# Antibody Fv substitutions against nucleoside 2-deoxyribosyltransferase

The target is nucleoside 2-deoxyribosyltransferase from leotiomyceta.

Target sequence: MAQTKSQVIYAPSEDAPRGVKSVFLAGTTNKVDPSDWRETLSTSLSGLPVTIYNPYRPDWDSSWREDIDFPPYREQVEWELDKQDKADIVVIYFHPATQAPVSLLELGICARVPGKVIVVCPEGYWKRGNVQIVCKKYEVEMVDNVDALRDAIMKRLPVRS

Starting Fv, numbered sequentially along each chain: VH: QVKLVQSGAEVKKPGASVKVSCKASGYTFTEYIIAWVRQAPGQGLEWIGEIKPSTGKTNYAQKFQGRATMTADTSTSTVYMELSSLRSEDTAVYYCARRDQKTYAFDVWGQGTTVTVSS VL: DIQMTQSPSSLSASVGDRVTITCQASQDIRDYLNWYQQKPGKAPKLLIYYAKNLQSGVPSRFSGSGSGTDYTFTISSLQPEDIATYYCQQFYSLPMTFGGGTKVEIK

Here is the predicted structure of the unmutated complex.
């Protein structure tokens, strides 16, 4: 476990986490961006003994029915909720080009657990003020970008202890 | 050699309960959902429900809601299905089958367990 | 619940014949349908998933087609070992449901 590289667990994998801490990568991306913030963050954490839960699925079908009785969709949402519950840290990145309704819901669920959530909500996100007020009320750490996000995660690791 | 091996045949009286086991081997037990499907004599296949072993989350067909209970024991890689308040109409072969979360198909089946409900 | 109506309930054909089985869903299931083979005394075996995709190790004489509410399973050249009952199964909506089955026999 010590000196091991990070572990990335993609949906819908049920692999056991091996890191000393686990981080769930919630939030949104924009298809037109040249790089994915999840991949950028994962690369920056690659030398640390963390488990990263990434909800990305290469087999995701955008035509899937988004209903509770549709097994592929329900099972993905259940995986995300289960891993968010189990993770030590939930990162929520609000991409400013997206409305991110599910990310807003996830903030409401996770913010009630002290110290669990780190939020990146850049200028331009349409509900940024609401996110800021929620984070202030529940003492959720907000950071400005992916580099600051990496630093915030590192502060929560027990590596030096 | 992925396998699902089920417990042996059961004979029960009406009103009793039956608990059938399904032991998995040859794959990572927690990576697949296990479903239960039954087949009455000379009849077709009927889905009872399913369980996700990693979380214990279940879904039952409404017909079986309140009568069927599925559990998983990850330490023994075994799923159980209990059916209560048995009637003669519950006489069937009960199959467990695994389902890949990516393909959503039942690609491996147990050998079946015959449950007979008679006075 | 989505009802799956399978036809015919049984058929007899000669070795080498093309066999066609149909399955009709009570609503659009958008290709979320599988086909299984069950030989007497045995558990079902997956042949086709997502309406049209052949499972690994399954002979190419088996195929699936269709869309919407109407799906078709075809054996292009019936072989003696294909004596079995065939079932469609939808996974578009819980509860998952099966067709009534089609028993295939050799003349």
């Amino acid at each position: 476990m010590a000196q091991t590289k990070s572990q990335v667990i993609y949906a819908p994998s049920e692999d056991a986490p091996r890191g000393v801490k686990s981080v769930f990568l919630a939030g949104t991306t924009n298809k037109v961006d040249p790089s994915d913030w999840r991949e950028t963050l994962s690369t920056s954490l690659s030398g640390l003994p963390v488990t990263i839960y990434n909800p990305y699925r290469p087999d995701w079908d955008s035509s899937w029915r988004e209903d509770i009785d549709f097994p592929p969709y329900r099972e993905q949402v259940e995986w995300e909720l289960d891993k968010q519950d189990k993770a030590d840290i939930v990162v929520i990145y609000f991409h400013p080009a997206t409305q991110a309704p599910v990310s807003l819901l996830e903030l409401g669920i996770c913010a009630r657990v002290p110290g669990k959530v780190i939020v990146v909500c850049p200028e331009g996100y349409w509900k940024r003020g609401n996110v800021q007020i929620v984070c202030k009320k529940y003492e959720v750490e907000m950071v400005d970008n992916v580099d600051a996000l990496r630093d915030a995660i590192m502060k929560r690791l027990p590596v030096r202890s | 050699q992925v396998k699902l091996v089920q417990s042996g045949a059961e004979v029960k009286k009406p009103g009793a309960s039956v608990k059938v086991s399904c032991k998995a081997s040859g794959y990572t037990f927690t990576e697949y959902i296990i479903a239960w499907v039954r087949q009455a004599p000379g009849q077709g296949l009927e889905w009872i429900g399913e369980i996700k072993p990693s979380t214990g989350k279940t879904n039952y067909a409404q017909k079986f809601q309140g009568r069927a209970t599925m559990t998983a024991d990850t330490s023994t890689s075994t799923v159980y299905m209990e059916l209560s308040s048995l009637r003669s109409e519950d006489t069937a072969v009960y199959y467990c089958a695994r389902r890949d979360q990516k393909t959503y198909a039942f690609d491996v089946w147990g050998q079946g367990t015959t449950v007979t409900v008679s006075s | 619940d989505i009802q799956m109506t399978q036809s015919p309930s049984s058929l007899s054909a000669s070795v080498g014949d093309r066999v066609t089985i149909t399955c009709q869903a009570s609503q659009d299931i958008r290709d979320y349908l599988n086909w299984y083979q069950q030989k007497p005394g045995k558990a079902p075996k997956l042949l086709i998933y997502y309406a049209k995709n052949l499972q690994s190790g399954v002979p190419s004489r088996f195929s699936g087609s269709g869309s919407g509410t109407d799906y078709t399973f075809t054996i292009s050249s019936l072989q003696p070992e294909d004596i079995a009952t065939y079932y469609c199964q939808q996974f578009y909506s819980l509860p998952m449901t099966f067709g009534g089955g089609t028993k295939v026999e050799i003349k």

All structures and binding outcomes here are computed predictions, not measurements.

## Step 1: heavy-chain Y104F/light-chain S93N

Following Y104F/S93N, predicted binding is greatly reduced. In the starting design, heavy-chain Y104 rests against target P71 and P72, and light-chain S93 hydrogen-bonds to target D69. The variant cannot be placed reliably on the target, so whether the missing tyrosine hydroxyl or the larger asparagine is responsible stays open.

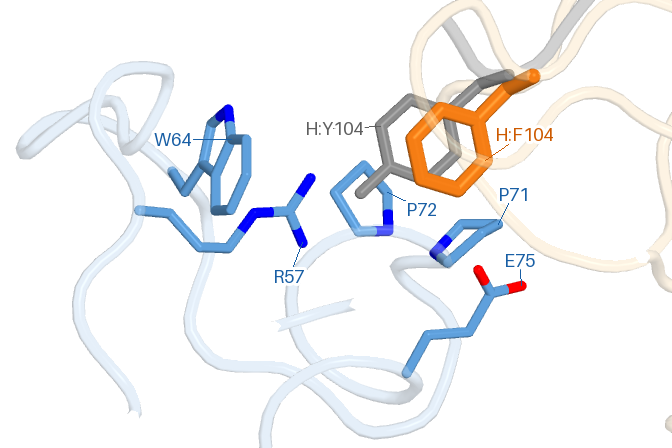
Heavy-chain Y104F, with the old side chain gray, the new one orange and target R57, W64, P71, P72 and E75 blue. Dashes in these pictures mark polar contacts in a single prediction; the text follows the consensus of the predictions, so the two can differ.

## Step 2: heavy-chain R99G/light-chain Y92F

Benchmarked against the incumbent, still the starting design, R99G/Y92F ranks far lower for predicted binding. Glycine cannot replace heavy-chain R99's salt bridge to target E75. Phenylalanine lacks the hydroxyl of light-chain Y92, which hydrogen-bonds to target R65 and lies against R65 and F70. No trustworthy complex emerges, and either loss could matter.

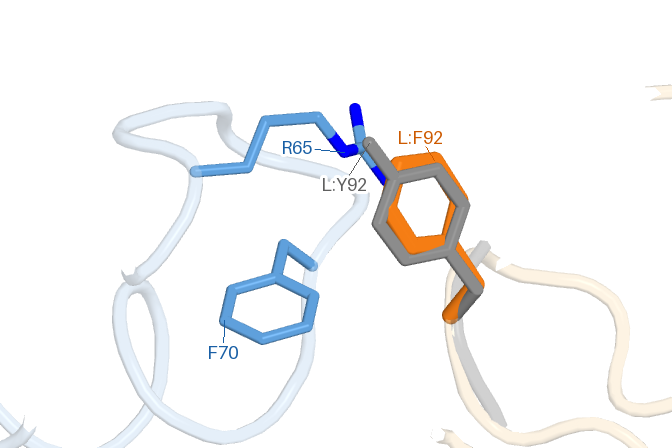
Light-chain Y92F overlaid on the earlier pose, beside target R65 and F70.

## Step 3: heavy-chain E31Q/I33Y

With E31Q/I33Y, the binder is predicted to hold the target more firmly, and both substitutions carry forward. Heavy-chain E31 puts a negative charge beside target D15, whereas neutral Q31 hydrogen-bonds to D15 and the E14 backbone and packs against E14. Heavy-chain Y33 leans on target E75, which I33 only grazes. Less repulsion and fuller packing may both contribute.

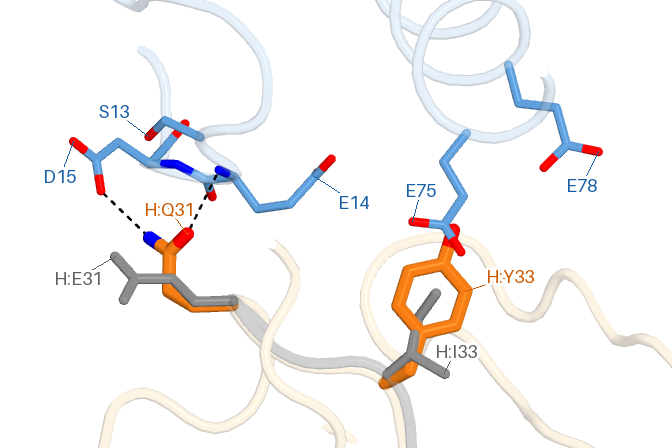
Heavy-chain E31Q/I33Y with target S13, E14, D15, E75 and E78.

## Step 4: heavy-chain T58V/light-chain Y92I

For this binder, T58V/Y92I hinders predicted binding and is dropped. Light-chain I92 keeps the backbone hydrogen bond to target R65 and the contact with F70, but loses the ring's packing against R65. Heavy-chain V58 gives up threonine's marginal contact with target R74, which also trades a hydrogen bond with heavy-chain N59 for a salt bridge with heavy-chain E50. Either site could explain the decline.

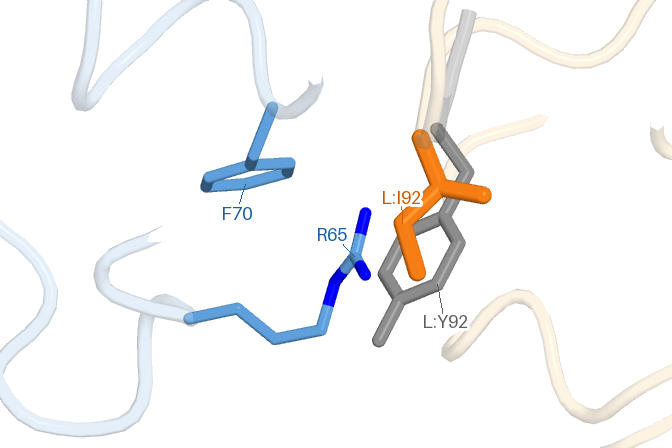
Light-chain Y92I with target R65 and F70.

## Step 5: heavy-chain Q101R

Predicted binding with Q101R improves, making this the incumbent. Heavy-chain Q101 packs against target P12, while R101 only brushes P12, S13, E14 and R57, so direct contacts do not explain the gain. One possibility is that a positive charge suits the acidic surroundings of target E14 even without a salt bridge.

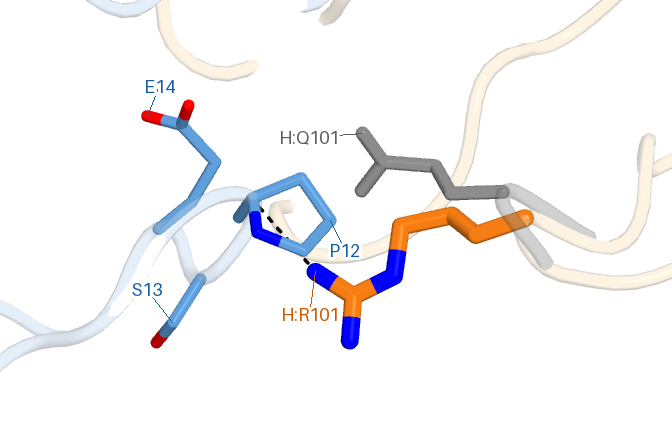
Heavy-chain Q101R with target P12, S13 and E14.

## Step 6: light-chain F91Y/L94A

Following F91Y/L94A, modelled binding is reduced, and the incumbent stays. Light-chain residue 91 scarcely reaches target P71 with either ring. Light-chain A94 retains leucine's backbone hydrogen bond and packing with target D69 but loses P71, as does heavy-chain Y104. Uncovering that proline plausibly outweighs a new contact between heavy-chain T55 and target D82.

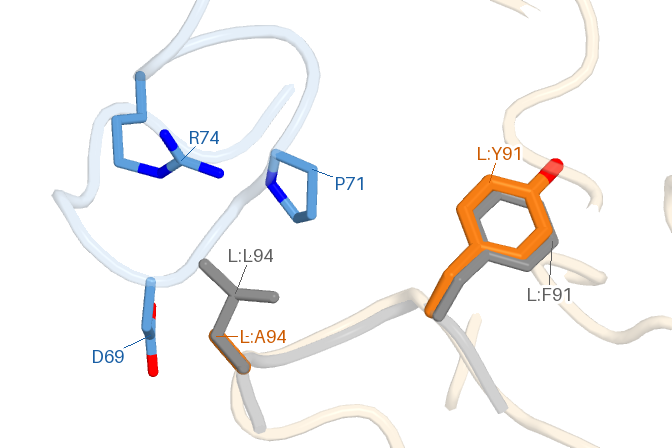
Light-chain F91Y/L94A with target D69, P71 and R74.

## Step 7: light-chain Y32W

Benchmarked against the incumbent, Y32W ranks about equally for predicted binding and is not kept. Light-chain Y32 hydrogen-bonds to target W64 and sits against F70, whereas tryptophan spreads across W64, F70 and P72 without that bond. Light-chain R30 also loses a hydrogen bond to target S63. The broader aromatic surface may offset these polar losses.

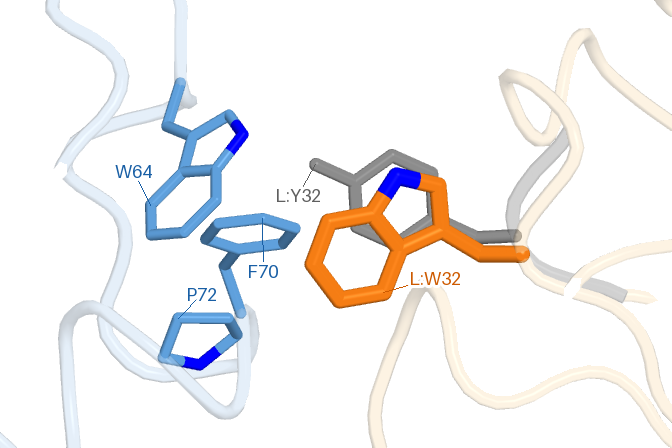
Light-chain Y32W with target W64, F70 and P72.

## Step 8: heavy-chain T55H/light-chain Y32L

With T55H/Y32L, the binder is expected to hold the target less firmly, so neither is kept. Heavy-chain H55 packs against target D82, which threonine hardly reaches. Light-chain L32 keeps target F70 but loses the bond to W64, and light-chain Y92 slips off F70. Contacts gained elsewhere do not compensate. Since tryptophan is tolerated, light-chain position 32 may need a ring, though the histidine could also be costly.

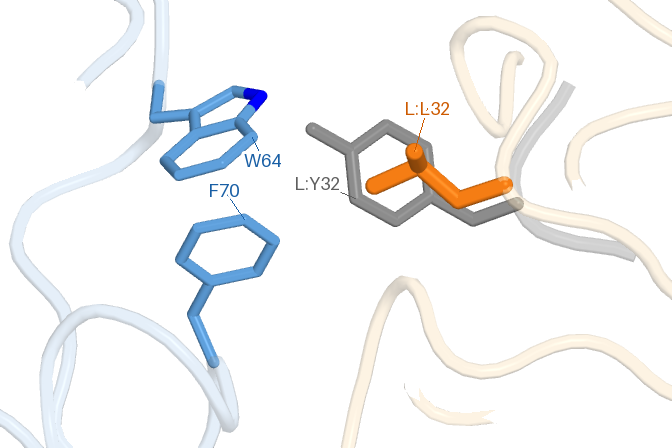
Light-chain Y32L with target W64 and F70.

## Step 9: light-chain R30K

For this binder, R30K is predicted to be roughly binding-neutral, and arginine stays. Light-chain R30 hydrogen-bonds to the backbone and side chain of target S63, while lysine finds no lasting partner. Those bonds apparently add little, at least while the positive charge remains.

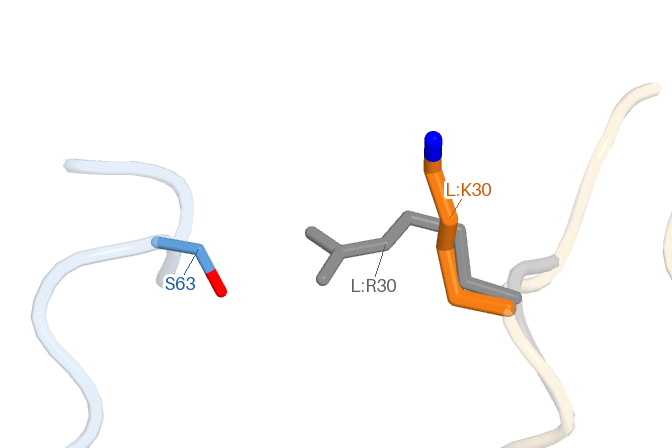
Light-chain R30K with target S63.

## Step 10: heavy-chain K52R/light-chain L94M

Computed binding with K52R/L94M worsens, and the pair is dropped. Heavy-chain R52 preserves lysine's salt bridge to target E14, but loses the packing there and brings its charge near target K83. Light-chain M94 reproduces leucine's contacts with target D69 and P71, while light-chain R30 loses a bond to S63. Repulsion from K83 is a reasonable suspect, although neither substitution is tested alone.

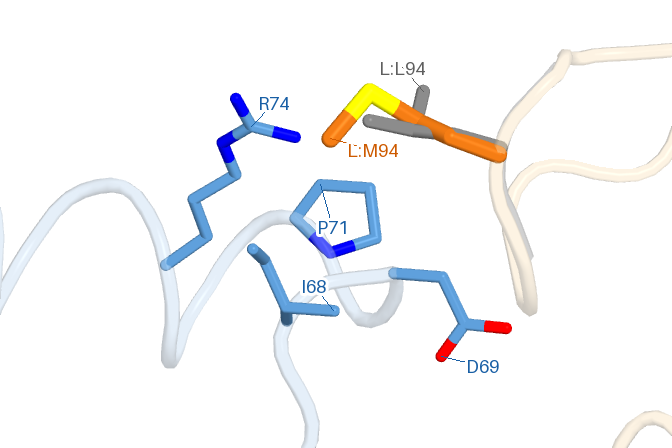
Light-chain L94M with target I68, D69, P71 and R74.

## Step 11: heavy-chain T30Y/light-chain R30S

Following T30Y/R30S, predicted binding is reduced, leaving the incumbent in place. Heavy-chain Y30 lies against target E14 and D15, where threonine only skims E14. Light-chain S30 loses the bonds to target S63, and light-chain Y92 loses F70. Step 9 suggests the S63 bonds are dispensable, so the cost may lie in the missing charge, the lost F70 packing or the bulky tyrosine.

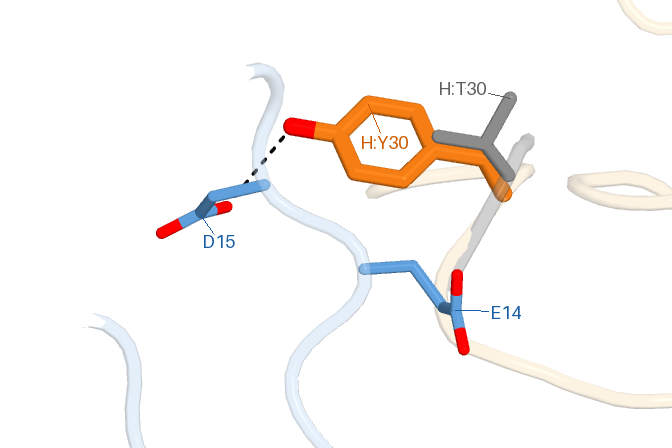
Heavy-chain T30Y with target E14 and D15.

## Step 12: heavy-chain T55M/K57T

Benchmarked against the incumbent, T55M/K57T ranks higher for predicted binding and replaces it. Heavy-chain T55 only grazes target D82 and K86, while the longer methionine settles against E78 and D82. Heavy-chain T57 largely gives up lysine's contact with E78.

Elsewhere in the heavy chain, K52 gains a salt bridge and Y104 a hydrogen bond to target E75, E50 no longer crowds that like charge, and N59 packs against target R74. The benefit may come partly from this rearrangement.

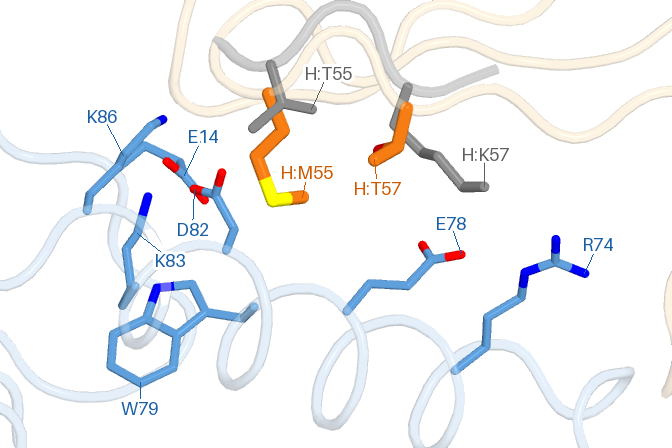
Heavy-chain T55M/K57T with target E14, R74, E78, W79, D82, K83 and K86.

## Step 13: heavy-chain S54N

With S54N, the modelled binder holds the target about as firmly, and serine stays. Both residues hydrogen-bond to target E14 and pack against it. Heavy-chain K52, M55 and T57 gain contacts with target P12, W79 and E78 respectively, while heavy-chain Y104 loses its bond to E75. These changes seem to cancel.

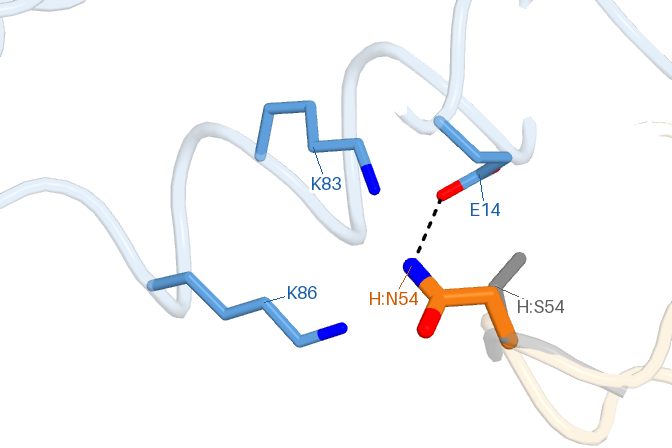
Heavy-chain S54N with target E14, K83 and K86.

## Step 14: heavy-chain Q31K/light-chain M96N

For this binder, Q31K/M96N severely hinders predicted binding and is discarded. Heavy-chain K31 still packs against target E14, but exchanges glutamine's hydrogen bonds for a salt bridge with D15. Light-chain N96 loses methionine's faint contact with target P71, and heavy-chain K52 loses its bridge to E75. The lost bonds or a polar group near the proline could be responsible.

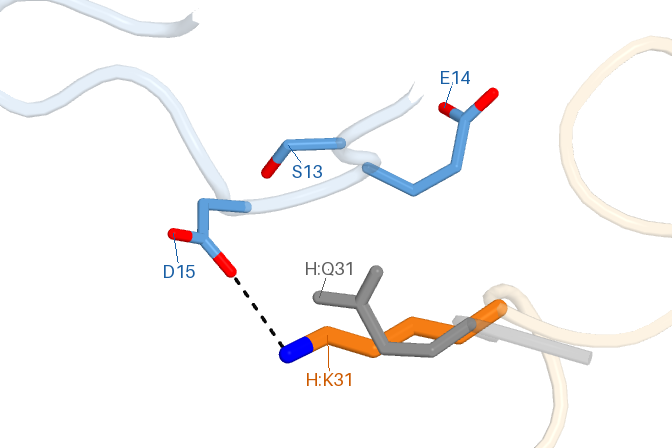
Heavy-chain Q31K with target S13, E14 and D15.

## Step 15: heavy-chain N59Y

Predicted binding with N59Y worsens, so asparagine stays. Heavy-chain Y59 packs against target R74 but lacks asparagine's hydrogen bond to it, and heavy-chain K52 again loses its bridge to E75. New links from heavy-chain Y33 to target E78 and heavy-chain E50 to R74 apparently cannot make up for this.

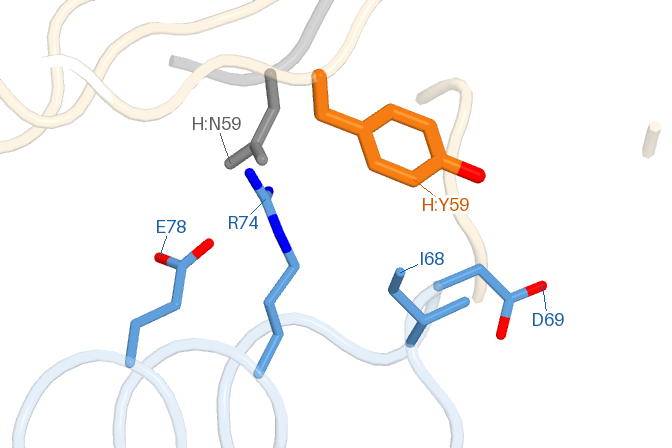
Heavy-chain N59Y with target I68, D69, R74 and E78.

## The resulting design

The best design carries heavy-chain E31Q/I33Y/T55M/K57T/Q101R and the original light chain. Its predicted binding is far better than the starting design's, and its interface is modelled with confidence.

Final sequence: VH: QVKLVQSGAEVKKPGASVKVSCKASGYTFTQYYIAWVRQAPGQGLEWIGEIKPSMGTTNYAQKFQGRATMTADTSTSTVYMELSSLRSEDTAVYYCARRDRKTYAFDVWGQGTTVTVSS VL: DIQMTQSPSSLSASVGDRVTITCQASQDIRDYLNWYQQKPGKAPKLLIYYAKNLQSGVPSRFSGSGSGTDYTFTISSLQPEDIATYYCQQFYSLPMTFGGGTKVEIK

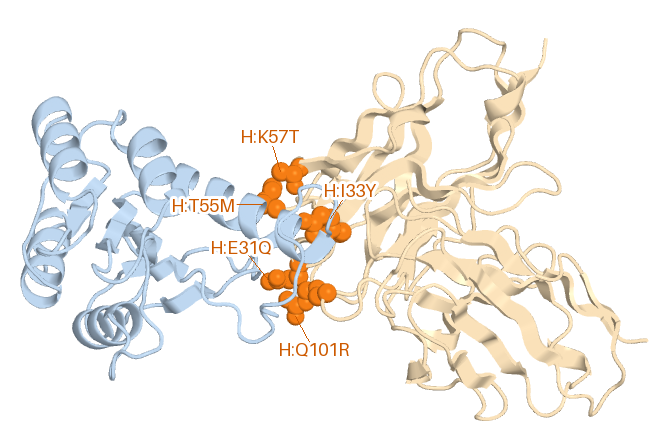
The final complex, with the target pale blue, the binder pale orange and side chains that differ from the start as orange spheres.

## What this target wants

At the target's acidic E14 and D15, the predictions favor hydrogen-bonding heavy-chain residues: glutamine at 31 and serine or asparagine at 54, with the positive R101 nearby. Heavy-chain K52 bridges target E14 and E75. Along the target helix, they favor heavy-chain Y33 against E75, the long M55 (introduced with T57) against E78 and D82, and the amide of N59 at R74.

From target W64 to P72, they favor aromatic and hydrophobic cover from heavy-chain Y104 and light-chain Y92, L94 and Y32 or W32, with light-chain S93 bonding to target D69.

The predictions argue against tyrosine at heavy-chain 59. Less certainly, because the evidence comes from paired substitutions, they also disfavor a charge of either sign at heavy-chain 31, arginine near target K83, losing heavy-chain R99 or light-chain M96, shrinking the side chains over target F70 and P71, and removing the hydroxyl of heavy-chain Y104 or light-chain Y92.